The target is a DUF1311 domain-containing protein from Undibacterium, possibly a single domain of it: MTALLTFISGAALAATSNADCSDRKNTIDITNCMMEKLDAKEVKLRKYLAAAQKQEKQTGGNDEELIETQKIWENYMRKHCGYLYSREPGSARYTESAECQLRLYDERIKEIWLAYLTYSDSTPPVLPDPKD

The starting design is a minibinder of 93 residues: MVRQLPPEEFERALAEAFGGLADDGGFRAFALPDYFKYVRALRNGDESAPEILRDAAASQRDFLFEVGEIGADELEEFADSYLALMERLAFPR

Co-folded model of the target and the binder:
Amino acid sequence: MTALLTFISGAALAATSNADCSDRKNTIDITNCMMEKLDAKEVKLRKYLAAAQKQEKQTGGNDEELIETQKIWENYMRKHCGYLYSREPGSARYTESAECQLRLYDERIKEIWLAYLTYSDSTPPVLPDPKD
Amino acid sequence: MVRQLPPEEFERALAEAFGGLADDGGFRAFALPDYFKYVRALRNGDESAPEILRDAAASQRDFLFEVGEIGADELEEFADSYLALMERLAFPR
């Protein structure tokens, strides 16, 4: 629904929140829904990461270090969310792993933004705060 | 004719193809979305579907190598087997 955010309640909108995946009829449809959300997060991370690399190059930083941290983060995500997957019996494991990944994507995008795409003064950020 | 297996059937096929390697939670958890992303690309007529699968295989290979589940002498064989499995499951005989 809508929004606990009190925007609009009711069925005025055709679609669409994280809860939509839990409303699906079977495991294929739930899994596809979760994969679409993960794909969207991956696209967003690539956008923020590319902007961060550009900032590092333009400001004399070291974008190779940024890329190395991203590789380490990806291995961490695979290990951690993979462990959550492996310890869950039944179909809950698909959801548990995907939710783990969605959380880690949001956290990583925010950290990249904070570290690379903002300024210590009142200069507007290079990209919007990813929270919204 | 592109086939999308349910998750539990895919996992069974993964275990049959990769044996004990499929016990690694990171491998299993990320193989399923690799398969679903590949099938979705195929169903949408996305000409990049082979590249999507190849990139997924490379990422899995690099992860498994980095965490010590496969050795340097297994890299090409793993990637080839991963592609072959996904293609076989998407295009049944």

The site on the target is helical. One side runs from Thr27 and Ile28 past Met35 to the acidic Glu36, Asp39 and Glu42. The other includes Asn75, Met77, the basic Arg78 and Lys79, and Tyr85, with Arg93, Tyr94, Gln101 and Tyr105 completing the surface. The binder meets it with an N-terminal loop and three helices. All structures and outcomes here come from computational prediction, and none has been measured in an experiment. Each round makes one replacement in the template, the best design so far, and is judged against it.

The first round changes Glu11 to Met in the binder's first helix. The glutamate lies against the target's Tyr85, hydrogen bonds to it and forms a salt bridge with Arg93. This replacement is predicted to destabilize the complex severely. Methionine only grazes Tyr85, and the binder's Pro6 and Pro7 lose their hold on the target's Ile28, Thr27 and Tyr94. The carboxylate probably anchors this end of the binder, a job that an uncharged chain of similar length cannot do.

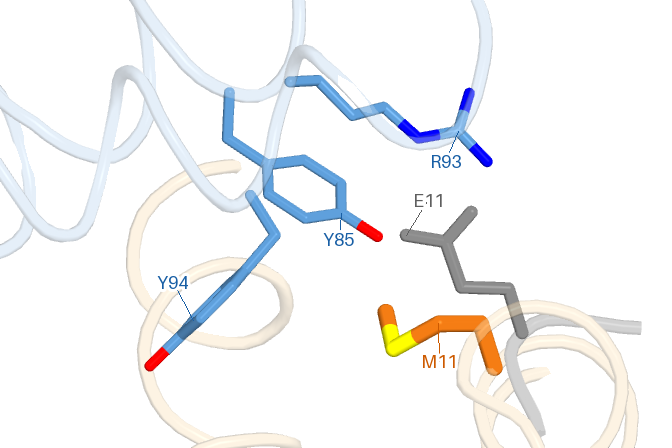
Glu11 to Met near the target's Tyr85, Arg93 and Tyr94, with the old side chain in gray, the new one in orange and target residues in blue. Only one of the repeated predictions is pictured each time, with dashes for its possible hydrogen bonds; the description keeps to bonds found in a majority of the models.

The second round, Phe36 to Arg, concerns a ring in the second helix that rests on the target's Ile28, Thr31, Asn32 and Met35. The change is predicted to destabilize the complex. Arginine reaches only Met35, and the binder's Pro6, Pro7 and Glu11 also lose some packing. This uncharged patch seems to suit a broad, nonpolar ring better than a slender chain whose charge finds no partner.

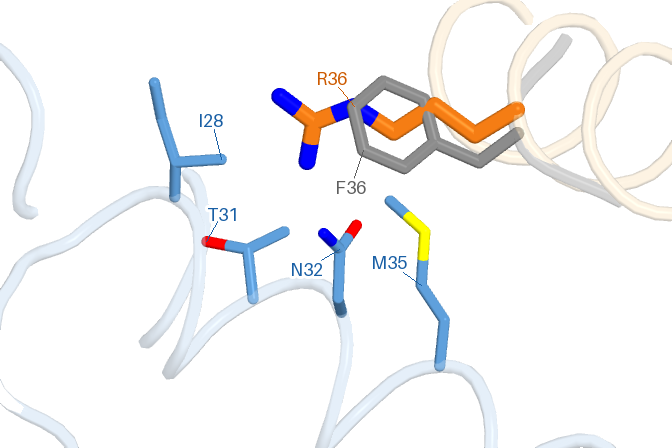
Phe36 to Arg, with the target's Ile28, Thr31, Asn32 and Met35.

Round three makes the replacement Glu11 to Tyr, again at the binder's link to the target's Tyr85 and Arg93. The result is a predicted destabilization, though a milder one than with methionine. Tyrosine packs against Tyr85 but makes neither the hydrogen bond nor the salt bridge, and the binder's Phe36 slips off Ile28. An aromatic ring apparently preserves the surface contact without making up for the polar bonds.

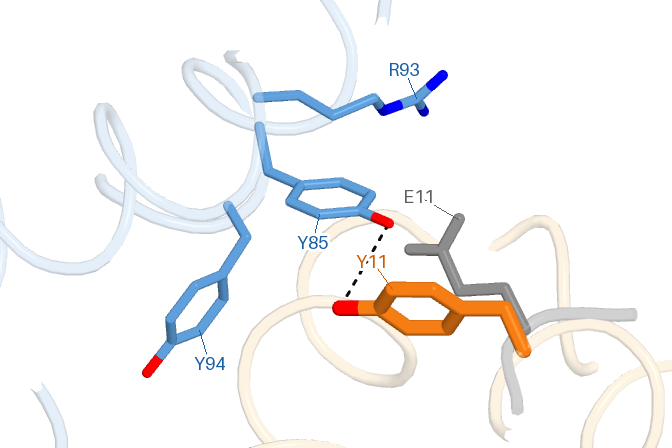
Glu11 to Tyr beside the target's Tyr85, Arg93 and Tyr94.

In round four, Glu66 to Tyr alters a residue of the third helix that only brushes the target's Asn75. The predicted stability of the complex is essentially unchanged. The ring settles against Asn75, while the neighboring binder residue Val67 parts from the target's Lys79. Contact gained at this margin appears to be worth little.

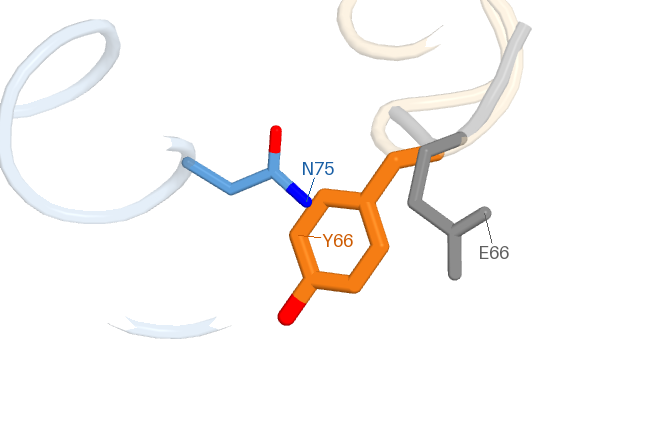
Glu66 to Tyr and the target's Asn75.

Round five changes Phe30 to Leu in the second helix, where the ring lies against the target's Met77, Arg78 and Gln101. This is predicted to destabilize the complex. Leucine touches Arg78 alone, and among other shifts the binder's Lys37 loses its salt bridge to Glu42 and its Phe63 leaves Asn75. Being hydrophobic is evidently not enough here. The position probably needs the length and flat face of the ring to reach Met77 and Gln101 as well.

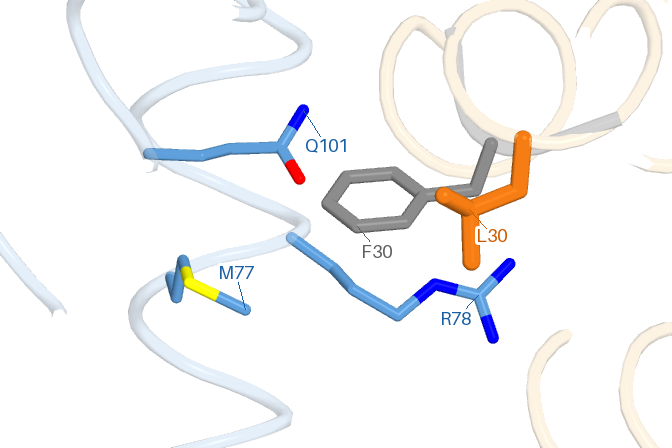
Phe30 to Leu among the target's Met77, Arg78 and Gln101.

Round six brings Phe63 to Met in the third helix. The phenylalanine covers the target's Asn75, Arg78 and Lys79. A less stable complex is predicted. Methionine retains only Arg78, and new contacts from the binder's Lys37 to Met35 and Asp39 do not compensate. Arginine and lysine have long hydrocarbon stems beneath their charged tips, and a ring likely spans these better than a narrow, flexible chain.

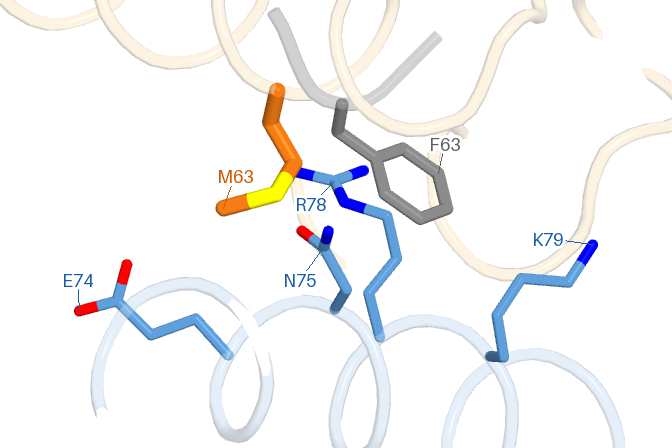
Phe63 to Met, with the target's Glu74, Asn75, Arg78 and Lys79.

Round seven makes the replacement Lys37 to Arg in the second helix. The lysine forms a salt bridge with the target's Glu42 but also sits near the like charge of Arg46. The replacement is predicted to stabilize the complex, and Arg37 becomes part of the template. The arginine lies against Met35 and pairs with Asp39, and the close approach to Arg46 is gone. Its longer reach and broad guanidinium group plausibly place the positive charge more favorably along this acidic stretch.

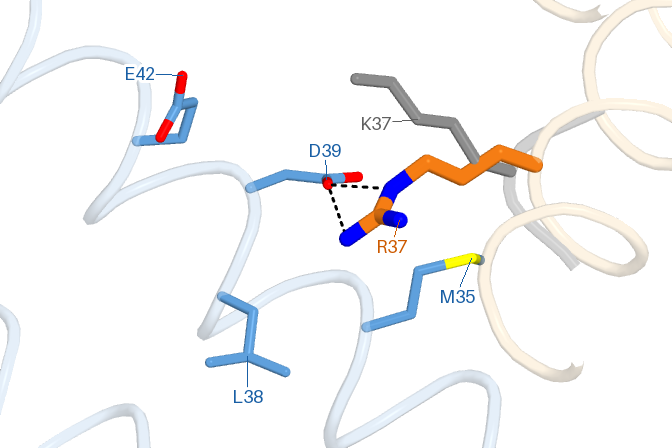
Lys37 to Arg near the target's Met35, Leu38, Asp39 and Glu42.

Round eight, Glu8 to Asp, shortens a first-helix residue that, in the new template, touches the target's Thr27 and hydrogen bonds to it. No appreciable change in stability is predicted, so Glu8 stays. Aspartate loses Thr27 and makes only glancing contact with Tyr94. The bond to Thr27 thus seems dispensable, as hydrogen bonds often are where water can take their place.

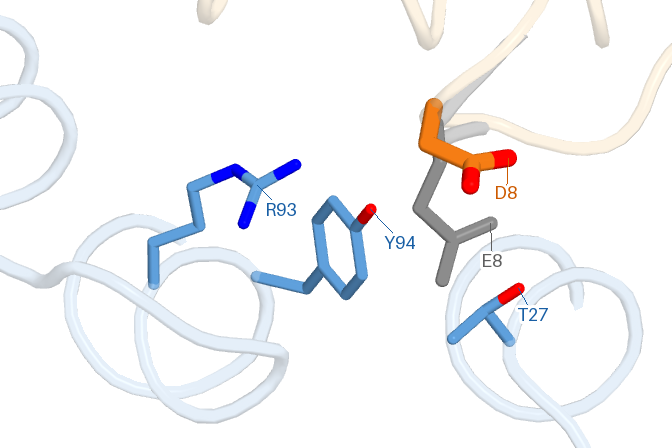
Glu8 to Asp, with the target's Thr27, Arg93 and Tyr94.

In round nine the replacement is Phe65 to His, at a third-helix position with no lasting contact to the target. The complex is predicted to be about as stable as before. Histidine likewise stays clear of the target, which probably explains why this ring can be exchanged without consequence.

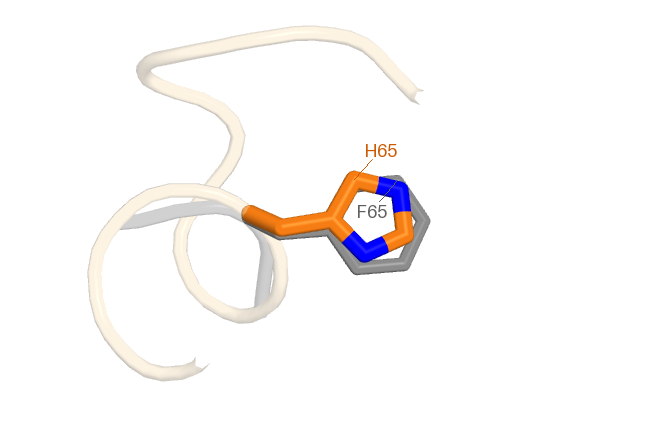
Phe65 to His, with no target residue near enough to be drawn.

Round ten changes Phe30 to Asp, putting an acid in place of the ring that contacts the target's Met77, Arg78 and Gln101. It is predicted to destabilize the complex. Aspartate touches Arg78 and forms a salt bridge with it, but abandons Met77 and Gln101. The ion pair seems a poor exchange for the surface the ring covers, even though the charges are complementary.

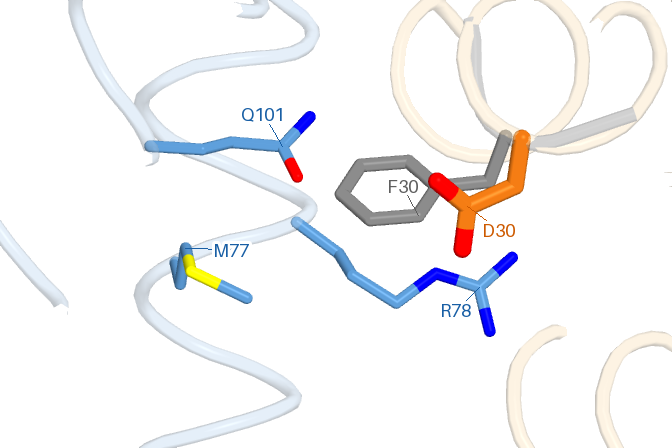
Phe30 to Asp among the target's Met77, Arg78 and Gln101.

Round eleven turns to the first helix with Pro7 to Lys. The proline nestles against the target's Thr27, Ile28 and Tyr94. This replacement is predicted to destabilize the complex greatly. Lysine gives up those contacts and scarcely reaches Ser91, while the binder's Pro6 and Glu8 come away from Ile28 and Thr27. Proline probably serves both as a compact nonpolar surface and as a backbone restraint that positions its neighbors, and lysine offers neither.

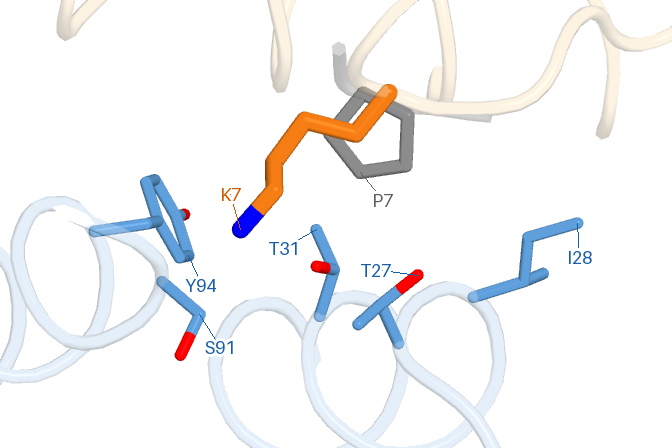
Pro7 to Lys, with the target's Thr27, Ile28, Thr31, Ser91 and Tyr94.

Round twelve repeats Phe63 to Met, now in the template carrying Arg37, where the ring still lies across the target's Asn75, Arg78 and Lys79. Once more the prediction is a destabilized complex. Methionine again holds only Arg78, and this time the binder's Phe30 also loses Met77. The same result in both backgrounds strengthens the inference that the ring's breadth matters.

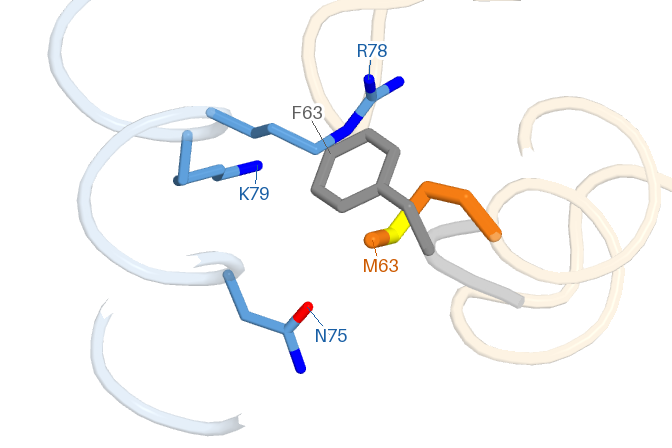
Phe63 to Met beside the target's Asn75, Arg78 and Lys79.

Round thirteen makes the replacement Pro33 to Arg in the second helix, where the proline is now in only faint contact with the target's Met35. The complex is predicted to be stabilized, and Arg33 joins Arg37 in the template. The arginine extends along Met35, Leu38 and Tyr105, hydrogen bonds to Gln101 and Tyr105, and forms a salt bridge with Glu42. Nearby, the binder's Leu32 moves from Thr31 to Met35, and its Glu8 releases Thr27. The gain may come from engaging polar groups that proline cannot bond to, and perhaps from restoring a backbone NH to the helix.

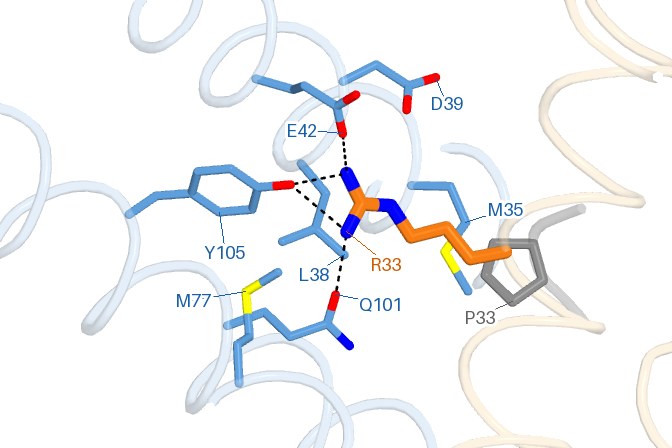
Pro33 to Arg, with the target's Met35, Leu38, Asp39, Glu42, Met77, Gln101 and Tyr105.

In round fourteen, Gln4 to His changes a residue of the N-terminal loop that leans on the target's Ile28. The predicted effect on stability is negligible, and Gln4 is kept. Histidine leans on Ile28 in its turn, which suggests that either side chain supplies the modest surface needed.

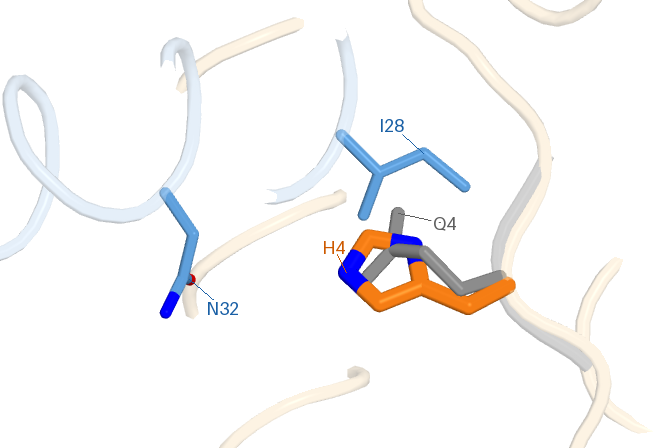
Gln4 to His near the target's Ile28 and Asn32.

Round fifteen changes Arg33 to Asn, shortening the side chain that contacts the target's Met35, Leu38, Glu42, Gln101 and Tyr105. Predicted stability stays about level, and the template retains arginine. Asparagine keeps the packing on Met35 and the hydrogen bond to Gln101 but lets the rest go, while the binder's Glu8 regains Thr27. The Glu42 salt bridge therefore seems inessential. The advantage over proline more likely lies in what arginine and asparagine share: contact with Met35, a bond to Gln101 and an ordinary backbone.

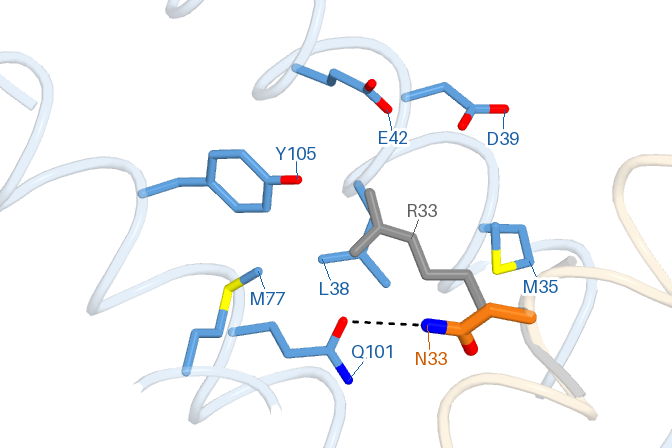
Arg33 to Asn, with the target's Met35, Leu38, Asp39, Glu42, Met77, Gln101 and Tyr105.

Round sixteen, Glu66 to Asp, revisits the binder residue that skims the target's Asn75. It is predicted neither to stabilize nor to destabilize the complex appreciably, and it is not carried forward. Aspartate forms a salt bridge with the target's Lys71 and a hydrogen bond with Asn75. As with tyrosine here, added contacts bring no clear benefit, perhaps because the position lies at the edge of the interface.

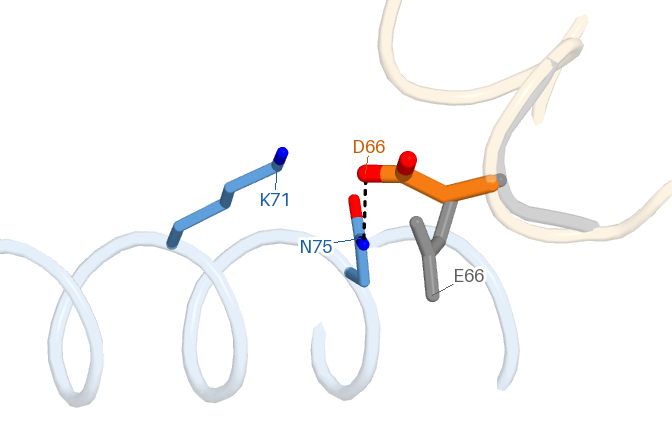
Glu66 to Asp beside the target's Lys71 and Asn75.

Round seventeen makes the replacement Glu11 to Trp. In this template the glutamate hydrogen bonds to the target's Tyr85 and Tyr94, packs against Tyr85 and pairs with Arg93. Destabilization of the complex is predicted. Tryptophan keeps only the packing on Tyr85, and the binder's Arg28 comes close to the like-charged Arg93. Methionine, tyrosine and tryptophan all forfeit the polar bonds, so the carboxylate is the likely requirement, with the rings softening its loss by staying on Tyr85.

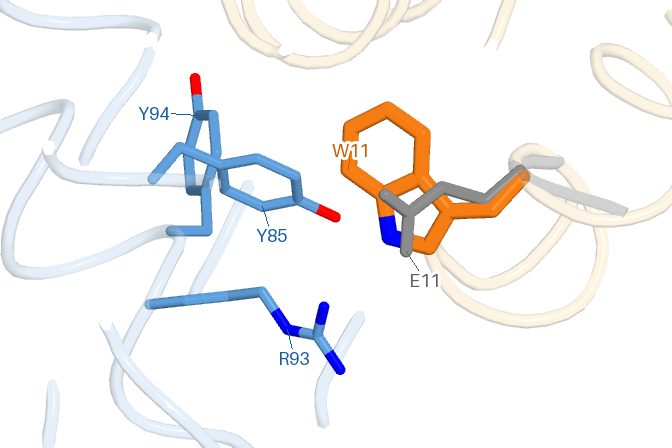
Glu11 to Trp, with the target's Tyr85, Arg93 and Tyr94.

Round eighteen applies Phe30 to Asp in the template that includes Arg33, with the ring still on the target's Met77, Arg78 and Gln101. This time it is predicted to destabilize the complex severely. Aspartate is left with just a salt bridge to Arg78. The binder's Arg33 loses its hydrogen bond to Gln101 and its packing on Tyr105, turning toward Asp39. The ring may help hold Arg33 in place, which would explain why removing it costs more here than in round ten.

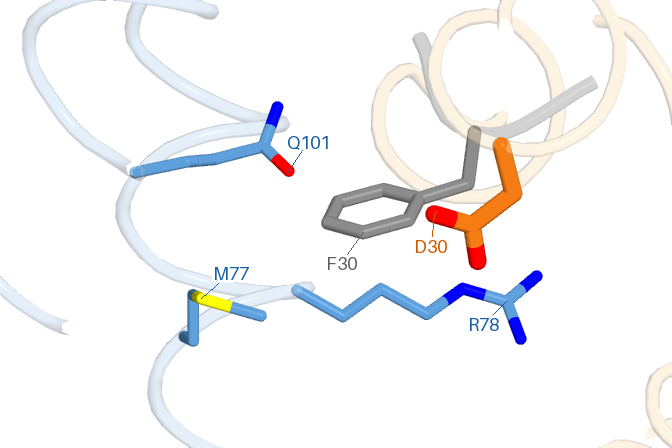
Phe30 to Asp in the Arg33 template, with the target's Met77, Arg78 and Gln101.

Round nineteen changes Phe30 to Lys, placing a positive charge where the ring meets the target's Met77, Arg78 and Gln101. A large destabilization is predicted. Lysine lies against Arg78 with their like charges close together, the binder shifts on the target, and its Arg33 again loses those contacts with Gln101 and Tyr105. Repulsion may contribute, but leucine and aspartate also fare worse than phenylalanine, so the common cause is probably the missing ring.

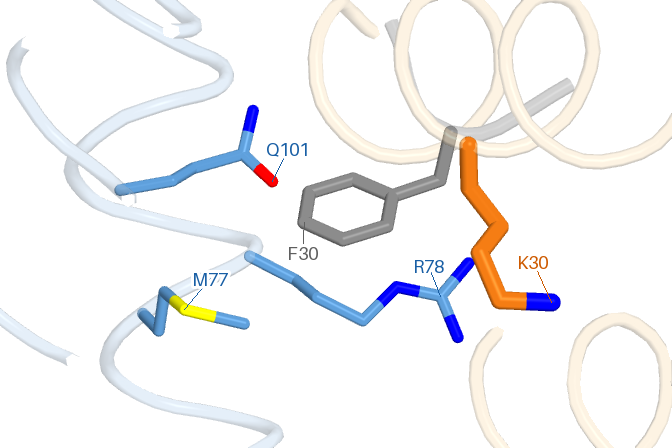
Phe30 to Lys among the target's Met77, Arg78 and Gln101.

The best design overall is the template from round thirteen, which carries Lys37 to Arg and Pro33 to Arg. It is predicted, with a confidently modelled interface, to form a far more stable complex than the starting design. Its sequence is: MVRQLPPEEFERALAEAFGGLADDGGFRAFALRDYFRYVRALRNGDESAPEILRDAAASQRDFLFEVGEIGADELEEFADSYLALMERLAFPR

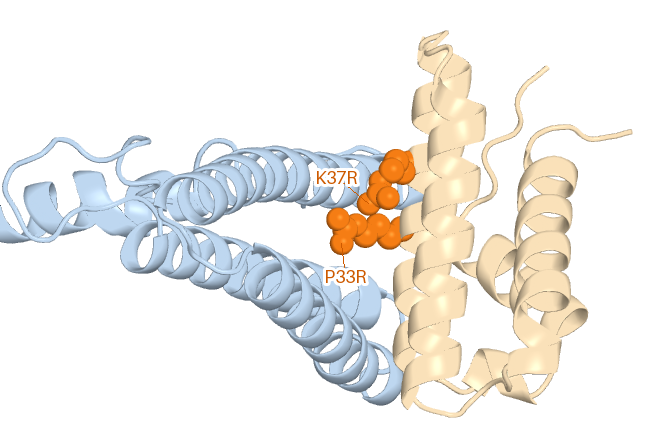
The whole final complex, with the target in pale blue, the binder in pale orange and the side chains that differ from the start as orange spheres.

Against this target, the predictions favor a binder with broad aromatic rings at three positions: Phe30 on the target's Met77, Arg78 and Gln101, Phe36 on the patch from Ile28 to Met35, and Phe63 across Asn75, Arg78 and Lys79. In the first helix they favor the compact Pro7 by the target's Thr27 and Tyr94, and a carboxylate at position 11 to bond with Tyr85, Tyr94 and Arg93.

Toward the target's acidic stretch, arginine is preferred to lysine at binder position 37, where in the final model it pairs with both Asp39 and Glu42. Position 33 does best with a polar side chain that rests on the target's Met35 and hydrogen bonds to Gln101, with arginine and asparagine serving about equally. Binder positions 4, 8, 65 and 66 tolerate the replacements tried but gain nothing evident from them.

The predictions argue against trading the three interface rings for narrower or charged side chains, even when a salt bridge results, against replacing Glu11 with an uncharged residue, and against putting a long, charged side chain in place of Pro7.